Reading changes at the interface of a minibinder

The target is a putative restriction endonuclease domain-containing protein from Chloroflexota: MTLEKLIDVETFEQIAAQPENRDRRLELIDGEIVEKAMPTEQHGLYGGNLYVALAAFAHPRKLGRVTIETRYRSPDDPHNALIPDISFSSAKRPLVAQGSVSGFPDLVVEVQSPDDSLKALREKIRYYLKNGTHMGLLILSDKRLIEVYTPRIELILTEKDTLTGGDVLPGFEIPVAAVFADPLADTAE

The starting binder has 67 residues: MSEFEKELEKMLEILAERIEENDDEDEEYEIIYYEDKKGHKRAFLVPDKDLPDDLDEIIKEFEKLIQ

Backbone model:
Amino acid sequence: MTLEKLIDVETFEQIAAQPENRDRRLELIDGEIVEKAMPTEQHGLYGGNLYVALAAFAHPRKLGRVTIETRYRSPDDPHNALIPDISFSSAKRPLVAQGSVSGFPDLVVEVQSPDDSLKALREKIRYYLKNGTHMGLLILSDKRLIEVYTPRIELILTEKDTLTGGDVLPGFEIPVAAVFADPLADTAE
Amino acid sequence: MSEFEKELEKMLEILAERIEENDDEDEEYEIIYYEDKKGHKRAFLVPDKDLPDDLDEIIKEFEKLIQ
Repeated sequence: MTLEKLIDVETFEQIAAQPENRDRRLELIDGEIVEKAMPTEQHGLYGGNLYVALAAFAHPRKLGRVTIETRYRSPDDPHNALIPDISFSSAKRPLVAQGSVSGFPDLVVEVQSPDDSLKALREKIRYYLKNGTHMGLLILSDKRLIEVYTPRIELILTEKDTLTGGDVLPGFEIPVAAVFADPLADTAE
Repeated sequence: MSEFEKELEKMLEILAERIEENDDEDEEYEIIYYEDKKGHKRAFLVPDKDLPDDLDEIIKEFEKLIQ
């Protein structure tokens, strides 16, 4: 049996740093380079609504950094480097100026786009949880649901519910309806 | 049937689908189903390895996540 050599994170980062790839949303998944699909306007709106709420809570309180489109890797897994849509990392961590961040964020968010495999997104979130992430959120745009993942509990929130930060961001709350809000929906009447 | 009961049935269907999608035989899940003090029926998933003997413990953890 002949096994193909998997791409490791060191090689992947060299490829990703090449000028032709610097603006591409590349991930390394189980040793294979994969490009994330470009987000739609809806993806951007719902992600943006949640980003603003998270940042408005976390940054003035000096709790950590809320970032977007940041690549992370495990120090112990050389074959994965992943990009959550939104990340929160505690204030104890230094700001990284170059390359992927070693160590996954404490909170990750993935927003569904129309052609995404939900199975693949859920596997990605469970991978984060196995590798140091404390909470994962999957924003299901079509169903207007939020799936919440922690190491011990997985649950589903509807627009009648309020999302909390749990132990990761104590005191943080946002109505689920606010994540799916379109501020201009009433102006079309 | 109340609108709350219709939403719970939809959630239970989604949770069951997620259990069926899980191909990892080492990661089995249970659906915890209960009625809270306000009479609302709630459901969530717990991995079998994390299921405590006293369900009140995990229900309290769940309730912290939703309020």

The site centres on a target strand carrying Glu154, Leu155 and Ile156, with Arg152 and Ile153 in the preceding loop and Arg122 and Arg126 on a nearby helix. The binder pairs its second strand with the target's and lays both helices alongside. All structures and effects here come from computer prediction, not measurement. Each round changes the best binder so far, called the parent.

Q: What does I58K+F62W, in the second helix, do?

A: The pair is predicted to be strongly deleterious. Binder Ile58 lay against target Arg152 and Ile153, and binder Phe62 against Ile153 and Leu155. The variant has no reliable placement, but charge near Arg152 or extra bulk could be responsible.

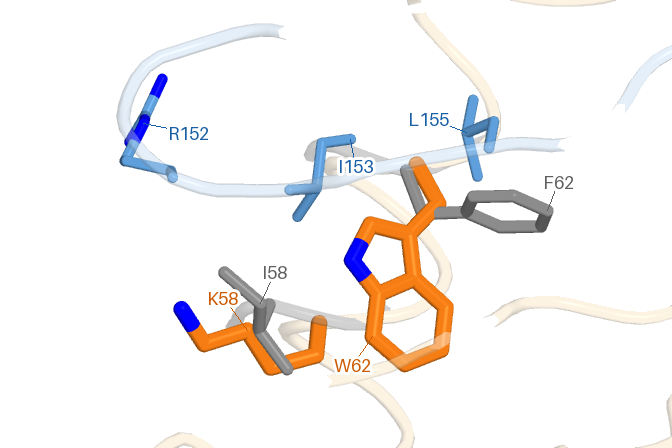
I58K+F62W near target Arg152, Ile153 and Leu155, with old side chains gray, new ones orange and target residues blue. Each close-up shows one of several predicted models, with close polar atoms joined by dashes; the discussion ignores those that don't recur across predictions.

Q: How does I66A, in the tail, fare?

A: It is predicted to be neutral, so the parent stays. Isoleucine and alanine both just graze target Leu155, Leu157, Thr162 and Thr164, suggesting that the larger side chain adds little.

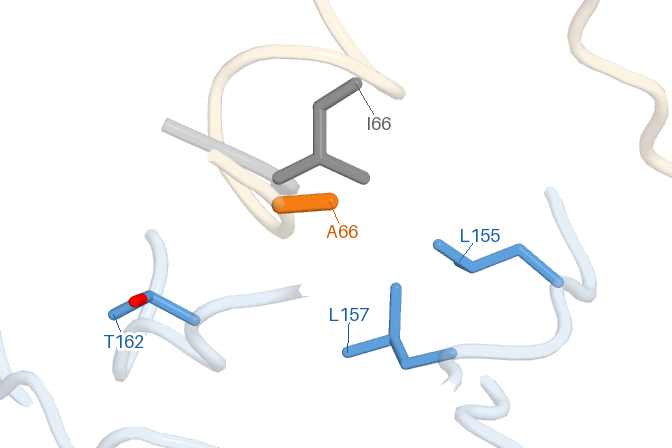
I66A beside target Leu155, Leu157 and Thr162.

Q: What about two new aromatic rings, L45F+L65Y?

A: The modelled interaction is about unchanged, and neither is kept. Binder Phe45 retains the backbone hydrogen bond to target Glu154 and reaches Ile156. Binder Tyr65 adds target Met135 and Gly166 to leucine's partners, Thr150, Ile153 and Leu155. More contact need not bring a gain.

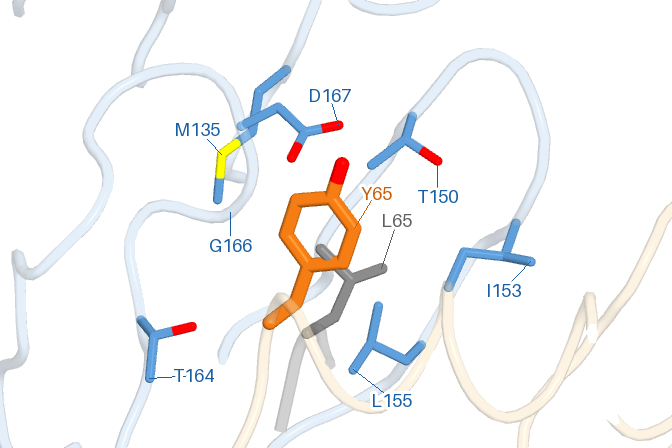
L65Y among target Met135, Thr150, Ile153 and Leu155.

Q: And another aromatic pair, L45Y+F62W?

A: The modelled interaction gets much weaker. No dependable pose replaces the parent's, where Leu45 meets target Glu154 and Phe62 covers target Ile153 and Leu155. Tryptophan, shared with round one, may be too large, though it is never tested alone.

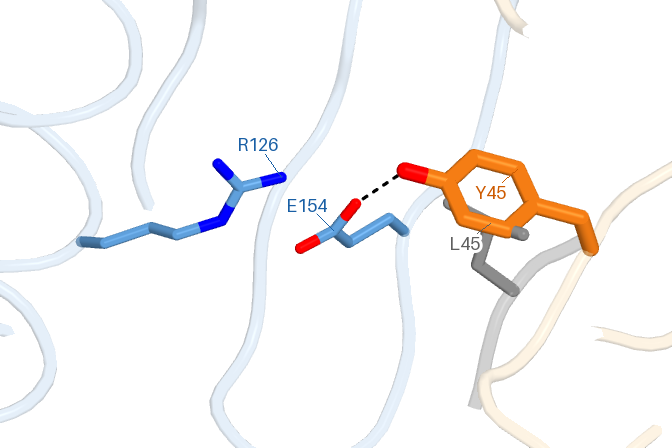
L45Y near target Arg126 and Glu154.

Q: What follows from M11E+Q67K, in the first helix and the tail?

A: This is predicted to be beneficial and becomes the parent. Binder Gln67 only brushed target Thr164 and Glu173, whereas lysine rests on Thr162 and forms a salt bridge with Glu173. Binder Glu11, like the methionine, makes only slight contact with target Ile156. The new charge pairing is a plausible cause, but is not isolated.

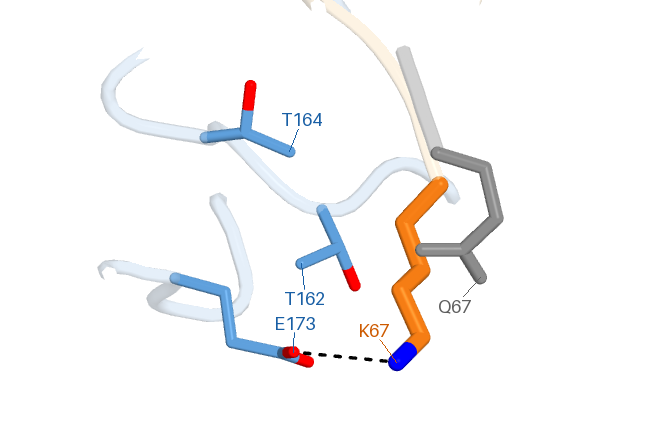
Q67K beside target Thr162, Thr164 and Glu173.

Q: What happens with I58L+I66A?

A: The modelled interaction gets stronger, and both are carried forward. Binder Leu58 keeps isoleucine's partners, target Arg152 and Ile153, while Ala66 settles against target Leu157. Binder Glu61 gains a hydrogen bond to target Thr150. Since I66A was neutral on an earlier parent, leucine's shape may help, alone or in combination.

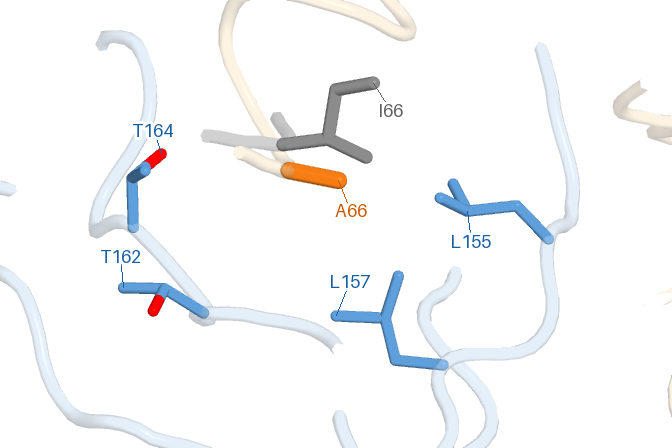
I66A with target Leu155, Leu157, Thr162 and Thr164.

Q: Does V46A, in the second strand, matter?

A: It is predicted to be neutral and is not retained. Either side chain only skims target Arg152 and Ile153, so trimming it probably removes little.

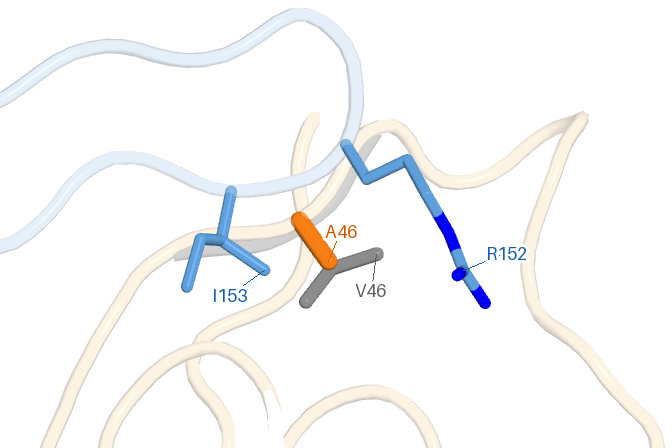
V46A near target Arg152 and Ile153.

Q: How about I14K+E61M, one change in each helix?

A: A strongly deleterious effect is predicted, with no trustworthy pose. Binder Ile14 nestled among target Lys143, Leu145, Glu147 and Ile156, while binder Glu61 bonded to target Thr150 and Arg152. Charging a largely nonpolar contact and removing a salt bridge could each be costly.

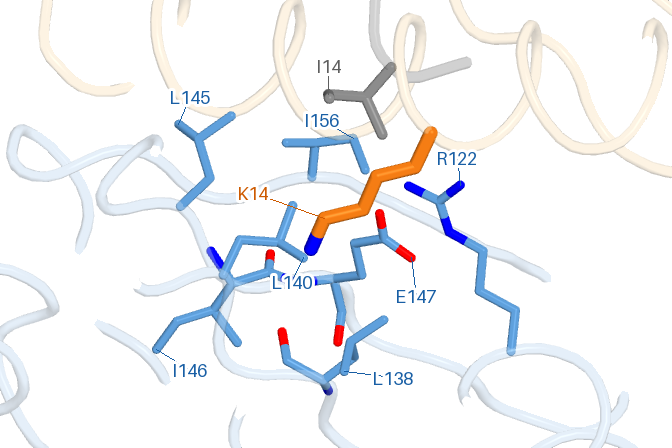
I14K, overlaid on the earlier design's pose, near target Leu145, Glu147 and Ile156.

Q: What do two basic residues, L45R+E61K, bring?

A: The modelled interaction gets far weaker, and the binder's placement becomes uncertain. Binder Leu45 lay on target Glu154, and Glu61 paired with target Arg152. Lysine could turn that attraction into repulsion, while arginine adds positive charge to an arginine-rich site.

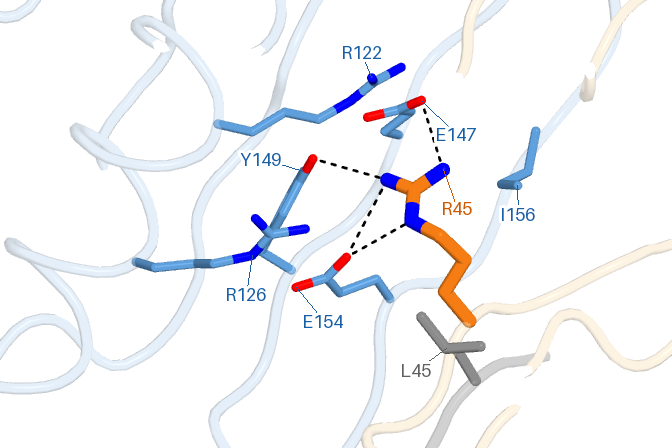
L45R near target Arg122, Arg126 and Glu154.

Q: What is the effect of R18F+Y29N, in the first helix and first strand?

A: It is predicted to be highly deleterious. Binder Arg18, despite nearby target arginines, formed a salt bridge with target Glu154; phenylalanine instead leans on Glu147 and Ile156. Binder Tyr29 hydrogen-bonded to target Arg126, but the shorter asparagine holds no lasting contact. Either loss may matter.

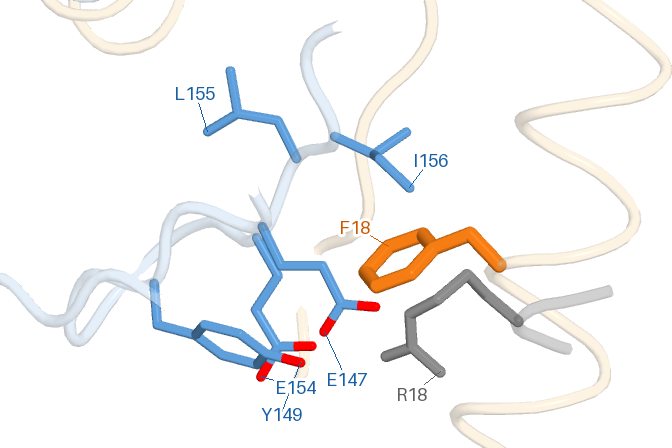
R18F near target Glu147, Glu154 and Ile156, with the old binder overlaid on the new pose.

Q: How does the second strand take R42Q+P47L?

A: The modelled interaction gets weaker. Binder Arg42 formed a salt bridge with target Asp161, which uncharged glutamine gives up. Position 47 is marginal either way, grazing target Arg152 as proline and Arg126 as leucine. The lost bridge is a likely contributor, though replacing proline might also reshape the strand.

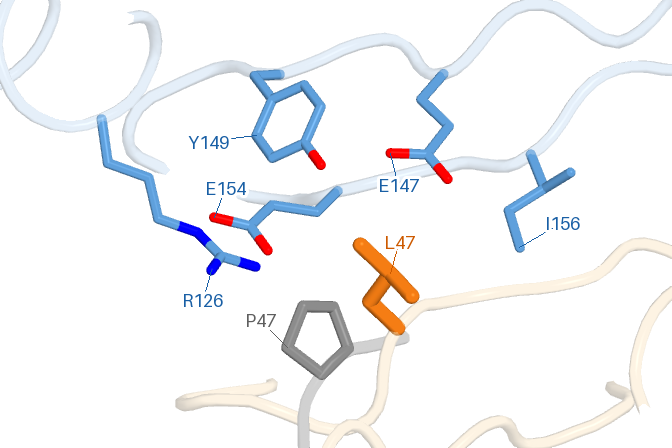
P47L near target Arg126 and Glu154, with the old binder overlaid on the new pose.

Q: What about N22L, late in the first helix?

A: The change is predicted to be beneficial and joins the parent. Asparagine had no steady partner, and leucine merely brushes target Arg126. Contacts elsewhere come and go without explaining the gain; leucine's greater preference for helices might contribute.

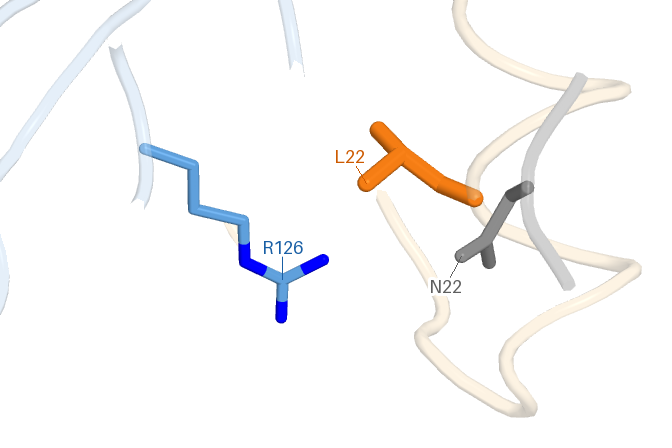
N22L beside target Arg126.

Q: What does L65N+K67L do at the binder's far end?

A: It is predicted to be deleterious. Binder Leu65 covered target Met135, Thr150, Ile153 and Leu155; polar asparagine trades these for Val148. Binder Leu67 still touches target Glu173 but cannot form lysine's salt bridge. Backbone bonds to target Thr162 and Thr164 survive, pointing to side-chain losses.

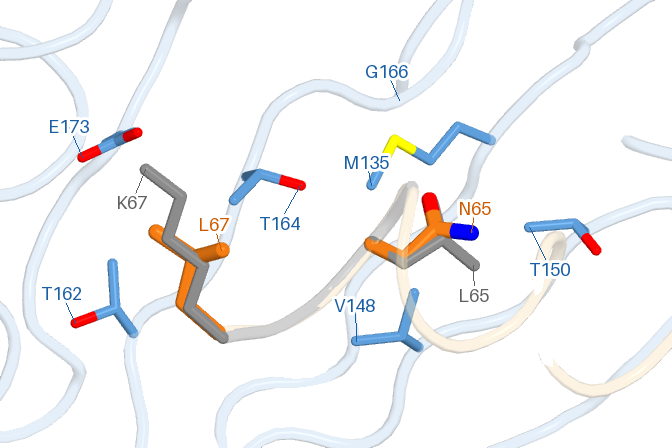
L65N+K67L among target Met135, Val148, Thr150 and Glu173.

Q: What comes of V46A+D56E?

A: The modelled interaction gets stronger, making this the parent. Binder position 46 still skims target Arg152 and Ile153, and position 56, in the second helix, has no steady target contact before or after. Target Arg152 leaves binder Glu61 and engages Pro47, Asp50 and Asp54. V46A was neutral earlier, so D56E or the combination may act indirectly.

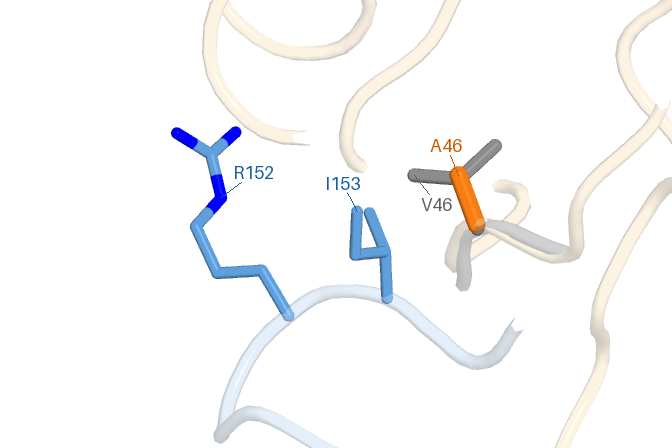
V46A with target Arg152 and Ile153.

Q: How does the first helix respond to E7N+R18F?

A: The pair is predicted to be strongly deleterious. Binder Glu7 had a hydrogen bond involving backbone with target Lys160, which asparagine hardly reaches. Binder Phe18 contacts target Arg122, Glu147 and Ile156, but the bridge to Glu154 is gone. The echo of round ten implicates R18F without isolating it.

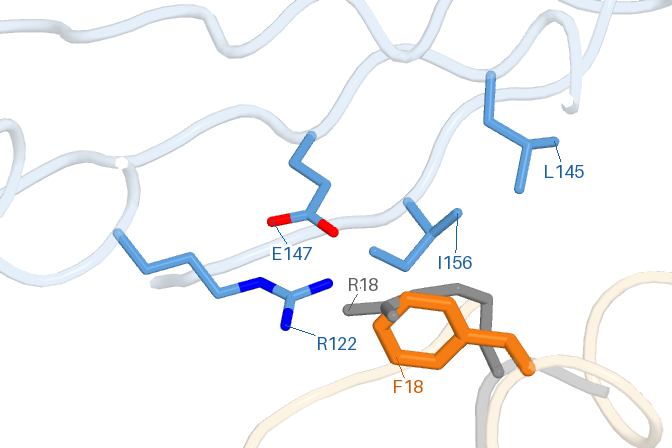
R18F near target Arg122, Glu147 and Ile156, with the old binder overlaid on the new pose.

The best design comes from round fourteen and carries M11E+N22L+V46A+D56E+I58L+I66A+Q67K. Its interface is confidently modelled, and its predicted interaction is far stronger than the starting binder's: MSEFEKELEKELEILAERIEELDDEDEEYEIIYYEDKKGHKRAFLAPDKDLPDDLEELIKEFEKLAK

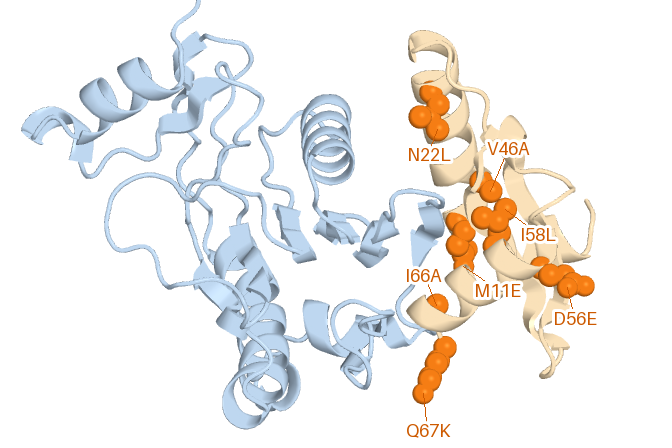
The final complex, with the target pale blue, the binder pale orange and side chains that differ from the start as orange spheres.

The predictions favor a binder that pairs its backbone with target Glu154 through Leu45, and with Thr162 and Thr164 through its far end. They favor nonpolar side chains at binder positions 14, 58, 62 and 65: isoleucine against target Leu145 and Ile156, leucine against Arg152, phenylalanine against Leu155, and leucine against Met135 and Ile153.

Around this core, they favor complementary charges. Binder Arg18, Arg42 and Lys67 meet target Glu154, Asp161 and Glu173, while acidic binder residues face target Arg122 and Arg152. Binder Tyr29 and Glu61 hydrogen-bond to target Arg126 and Thr150, and alanine suffices at binder positions 46 and 66.

The predictions argue against tryptophan at binder position 62, phenylalanine at 18, asparagine at 65, new positive charges at 14, 45 or 58, and giving up Glu61, Arg42 or Lys67. Each warning comes from paired changes, so the blame on any single residue remains an inference.